Scientist: How does a minibinder grip a surface where exposed hydrocarbon lies among charged side chains and open backbone? That is the problem posed by this Knr4/Smi1-like domain-containing protein from Nocardia.

Target: MTYGSDTCKRDMVSFSRDLIESGFATSDSIIGCDAGEIAQVYSVAPDSFPIPGEYHAFLEQMGKQAGTLFRGTDLYFPRMLDSIDAAADISSEGLSLDHRFFFGHHQGYKVYFFELGSDAVYCYQEGYPEVTKLADNFLGFLRNAWVVQQKIREDTAALRGHTGQHSAASTIDSVESL

Starting binder: MPRRSRKLDLPPNVEVFILFKDGGRQYVITARADSSATLDDLYSHVKDVPKGTPVRAYFVDLDDPDMGENAFAVDFLV

Colleague: The starting binder lays its sheet against a target helix and reaches nearby charges with its loops. All structures and outcomes here are computed, not measured. Each variant is compared with the incumbent, the best design so far.

Scientist: What about L19V with A73K? On the binder's strands, Leu19 touches target Leu159, and Ala73 meets target Ile152 and His106.

Colleague: The pair is predicted to bind better and is kept. The pose shifts, Val19 adds target Ile172, and Lys73 reaches target Glu176 and the backbone of Leu178. Engaging the target's tail may help, though neither edit is isolated.

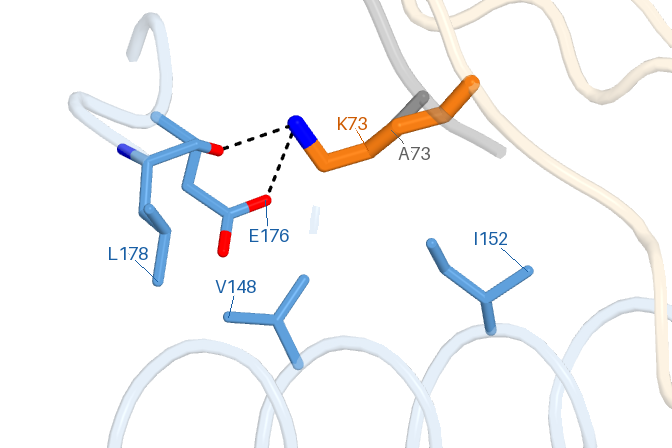
A73K beside target Ile152, Glu176 and Leu178, with the old side chain gray, the new orange and target residues blue. Here and below, any dashes link polar atoms that lie close in one sampled model; the text goes by what most predictions agree on, which may be fewer bonds.

Scientist: And F72N with K73V? Binder Phe72, on the same strand as Lys73 and its tail contacts, rests against target Arg71 and Gly72.

Colleague: A predicted loss. Asn72 lets go of target Arg71, and Val73 gives up the tail. Either shortened side chain could be responsible.

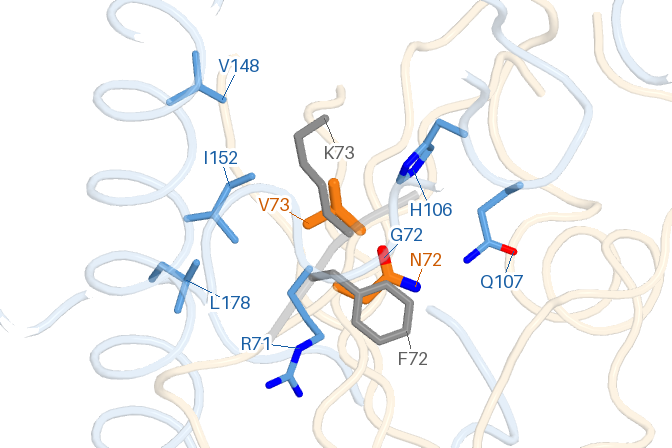
K73V and F72N near target Arg71, Gly72 and Ile152.

Scientist: Q26F with M67R? Binder strand residue Gln26 grazes the target around His166, and loop residue Met67 brushes target Arg160.

Colleague: The modelled interface deteriorates. Phe26 gains target Ala168 and Ile172, but Arg67 puts positive charge beside target Arg160. Repulsion may outweigh the added packing.

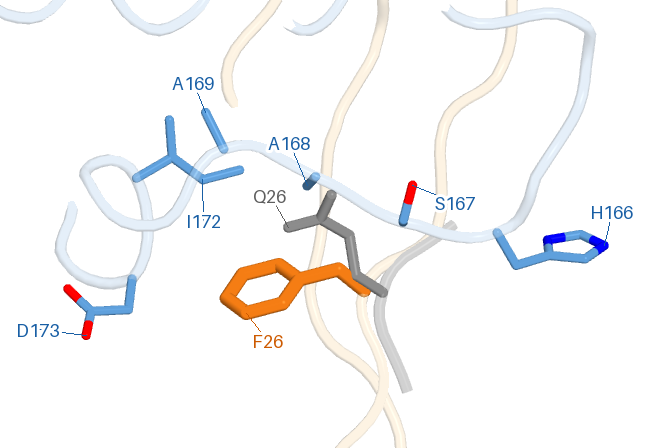
Q26F near target His166, Ala168 and Ile172.

Scientist: What does Y58R do? From the binder's sheet, Tyr58 covers target Ile152, Thr156 and Leu159 and hydrogen-bonds to Asp155.

Colleague: It brings a large predicted loss. The binder moves, and Arg58 retains only target Leu159. This helix face seems to suit a broad ring with a polar tip, which a flexible, charged chain cannot imitate.

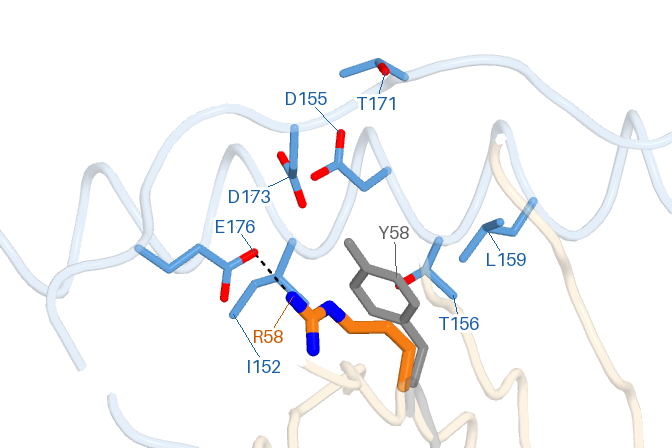
Y58R against target Ile152, Asp155, Thr156 and Leu159.

Scientist: Take D9Y with A71V, both in binder loops. Asp9 forms a salt bridge with target Arg79, and Ala71 touches target Thr156.

Colleague: That variant is predicted to bind worse. Tyr9 trades the bridge for packing, and Val71 touches more of the helix, while binder Tyr58 and Val60 lose target Thr156. The missing charge or crowding could explain it.

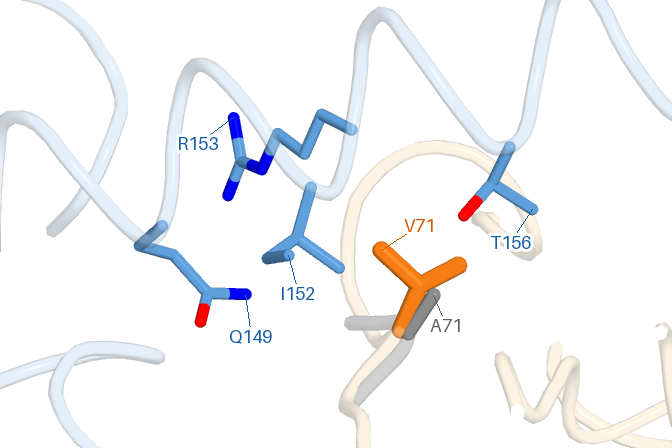
A71V beside target Gln149, Ile152, Arg153 and Thr156.

Scientist: How about E15Y? Glu15, on the binder's first strand, pairs with target Arg160.

Colleague: It is computed to be strongly unfavorable. The binder cannot be placed reliably, so Tyr15's contacts are unknown. Removing the salt bridge is a plausible cause.

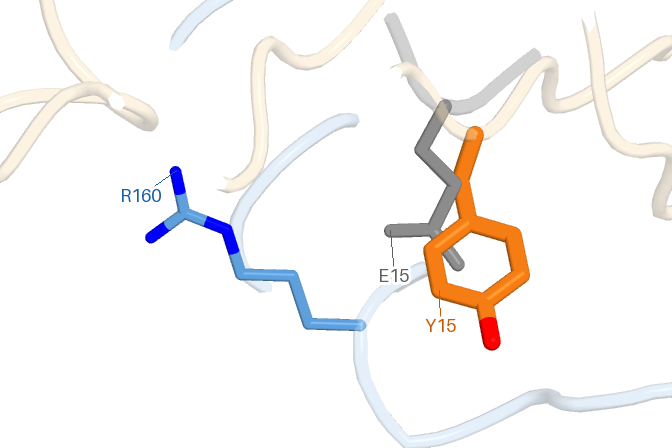
E15Y with target Arg160.

Scientist: And A71Y alone, where the binder's methyl group meets target Thr156?

Colleague: The modelled interface deteriorates sharply. Tyr71 only skims target Arg71 and Ile152, and binder Tyr58 again loses target Thr156. As with valine, extra bulk probably stops the sheet from settling against the helix.

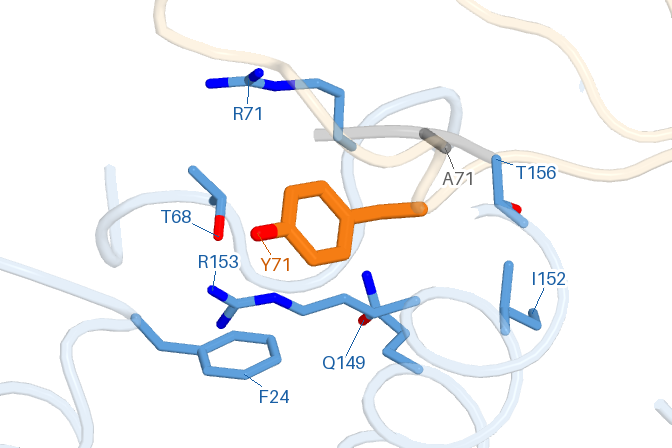
A71Y among target Arg71, Ile152 and Thr156.

Scientist: What if A71L replaces that alanine, alongside R6F? Binder loop residue Arg6 bridges target Asp89 and Glu126 and contacts Gly108 and Tyr109.

Colleague: This is predicted to bind far worse. In a shifted pose, Phe6 keeps only target Gly108, and Leu71 hardly engages. Lost charge pairing and excess bulk may both contribute.

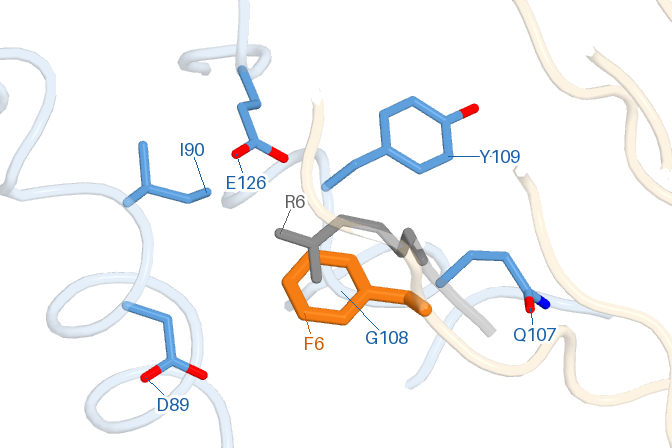
R6F near target Asp89, Gly108, Tyr109 and Glu126.

Scientist: M67P, at the binder's loop methionine that brushes target Arg160?

Colleague: A predicted gain, and it becomes the incumbent. Pro67 sits against target Arg160. Binder Asn70 gains a hydrogen bond to target Arg71, although binder Asp61 and Asp64 lose their bridges to it. Proline's rigid ring may steady a useful loop shape.

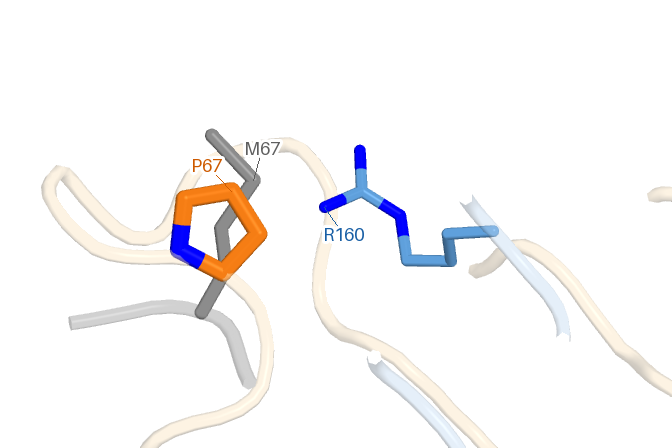
M67P beside target Arg160.

Scientist: What about E15Q, at the binder glutamate paired with target Arg160?

Colleague: The predicted loss is large. The pose changes, and Gln15 finds no lasting partner. Glutamine has nearly glutamate's shape, so this and the tyrosine result suggest that the negative charge matters.

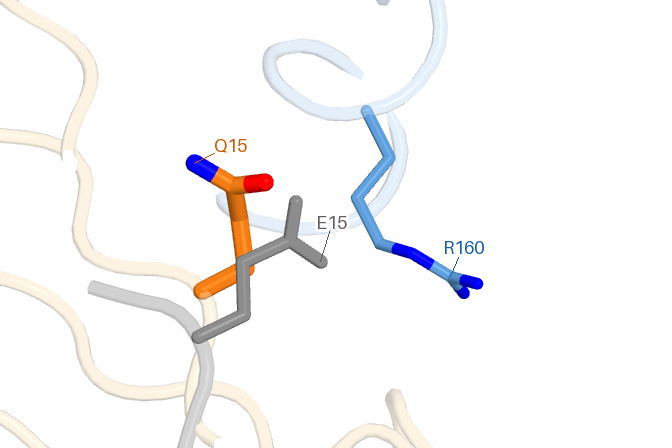
E15Q with target Arg160.

Scientist: F72Y adds a hydroxyl to the binder ring lying on target Arg71 and Gly72. What happens?

Colleague: It is predicted to bind much worse. Tyr72 keeps both partners, while binder Asn70 loses its hydrogen bond to target Arg71. The hydroxyl may be hard to accommodate, but the contacts don't explain so large an effect.

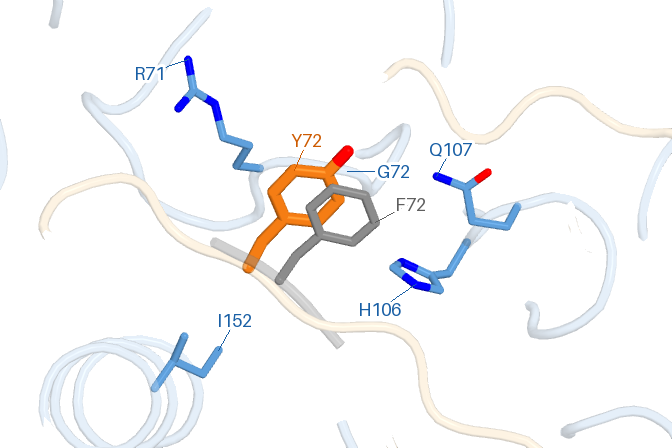
F72Y near target Arg71, Gly72 and His106.

Scientist: And D9F with F72N? These replace the binder aspartate paired with target Arg79 and that same ring.

Colleague: Together they are computed to be highly unfavorable. The binder shifts, Phe9 touches only target Gln107, and Asn72 makes just glancing contacts. Losing the bridge, the ring's packing or both could account for it.

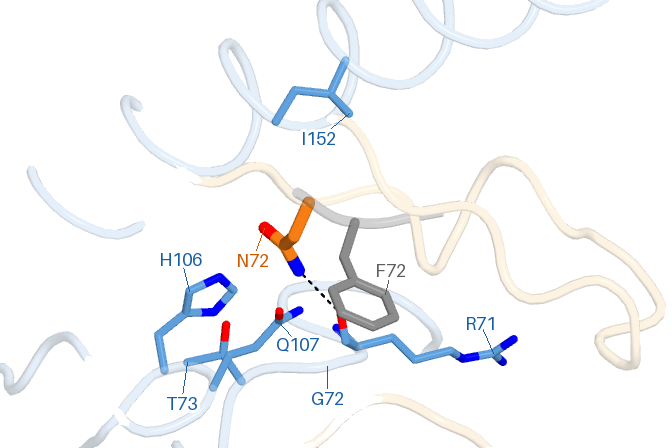
F72N among target Arg71, Gly72, His106 and Gln107.

Scientist: D9L with P67I, where the binder's loops meet target Arg79 and Arg160 respectively?

Colleague: The modelled interface deteriorates. Ile67 still touches target Arg160, and Leu9 contacts target Gln107 without the bridge. Every replacement of binder Asp9 accompanies a predicted loss, hinting that its charge helps, but each comes with another edit.

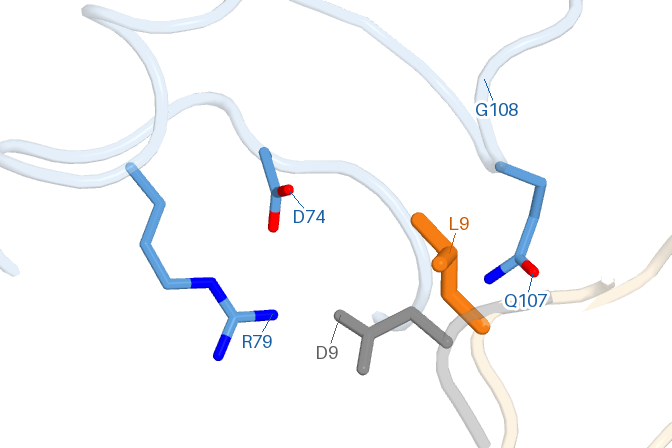
D9L near target Asp74, Arg79 and Gln107.

Scientist: L10F with D75N? Binder loop residue Leu10 grazes target Gln107. Binder strand residue Asp75 makes backbone hydrogen bonds to target Tyr109 and Gln125, touches Val175 and lies near Glu176.

Colleague: A large predicted loss. The pose moves, Phe10 has no stable contact, and Asn75 keeps only the bond to target Tyr109. Disturbing this strand may cost more than relieving the repulsion from target Glu176 saves, though either edit could cause that.

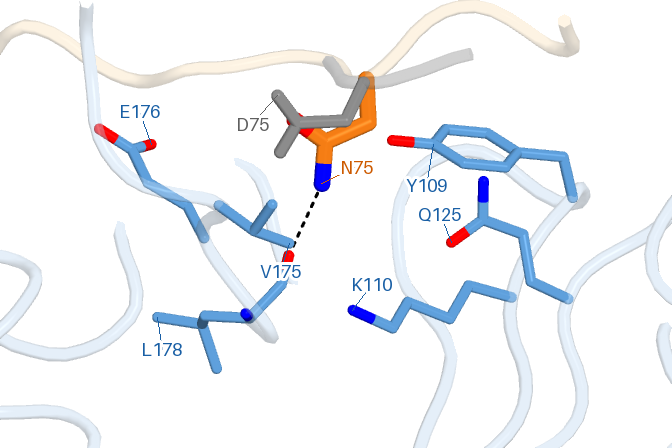
D75N beside target Tyr109, Gln125, Val175 and Glu176.

Scientist: What about P2I with L39F? Binder loop residue Pro2 has no consistent partner, and Leu39, on the binder's helix, touches target Tyr109.

Colleague: The modelled interface improves, and both edits stay. Ile2 and Phe39 each lie against target Tyr109, although binder Leu8 loses target Gln107. Fuller hydrophobic cover of the tyrosine is a likely reason, with each edit's share unknown.

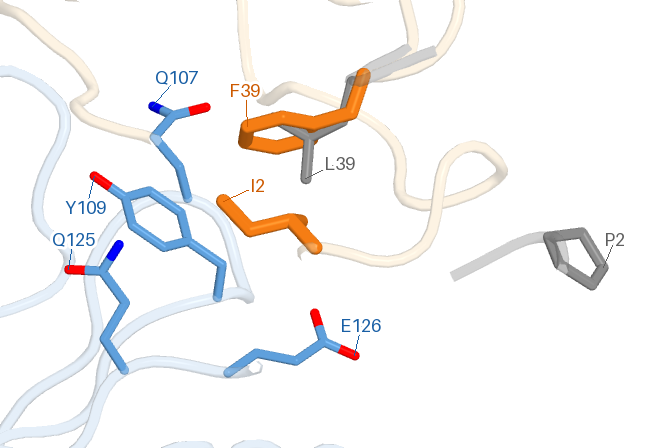
P2I and L39F near target Tyr109 and Glu126, with the old binder laid onto the new pose.

Scientist: Which design comes out best overall?

Colleague: This incumbent, carrying P2I, L19V, L39F, M67P and A73K, is predicted to bind far better than the start, and its interface is modelled with confidence.

Final binder: MIRRSRKLDLPPNVEVFIVFKDGGRQYVITARADSSATFDDLYSHVKDVPKGTPVRAYFVDLDDPDPGENAFKVDFLV

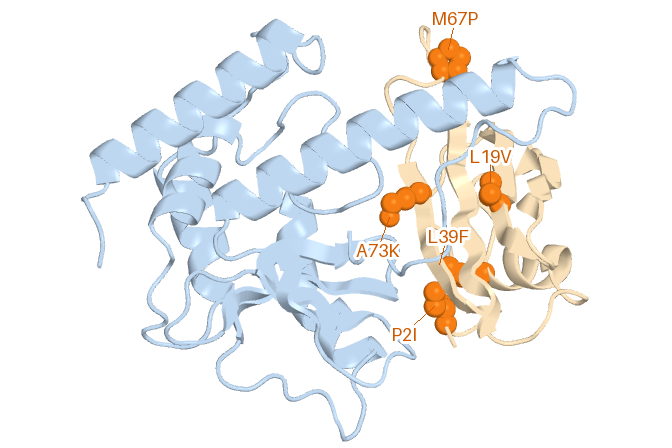
The final complex, with the target pale blue, the binder pale orange and side chains that differ from the start as orange spheres.

Scientist: So what does this target want from a binder?

Colleague: The predictions favor close packing flanked by matched charges. Binder Tyr58 supplies a ring and hydroxyl for the target helix, Ala71 stays small beside it, and Phe72 offers a plain ring to target Arg71 and Gly72. Target Arg160 is best served by an acid at binder position 15, with proline at 67.

Paired edits give less direct support for binder Arg6 facing the target's acids, Asp9 facing target Arg79, Val19 and Lys73 toward the target's tail, Asp75 on its strand, and hydrophobic side chains at 2 and 39 around target Tyr109.

The predictions disfavor bulk at binder position 71, arginine at 58 and probably positive charge at 67. They also advise caution with edits that look conservative, since neutralizing binder Glu15 or adding a hydroxyl to binder Phe72 each brings a large predicted loss.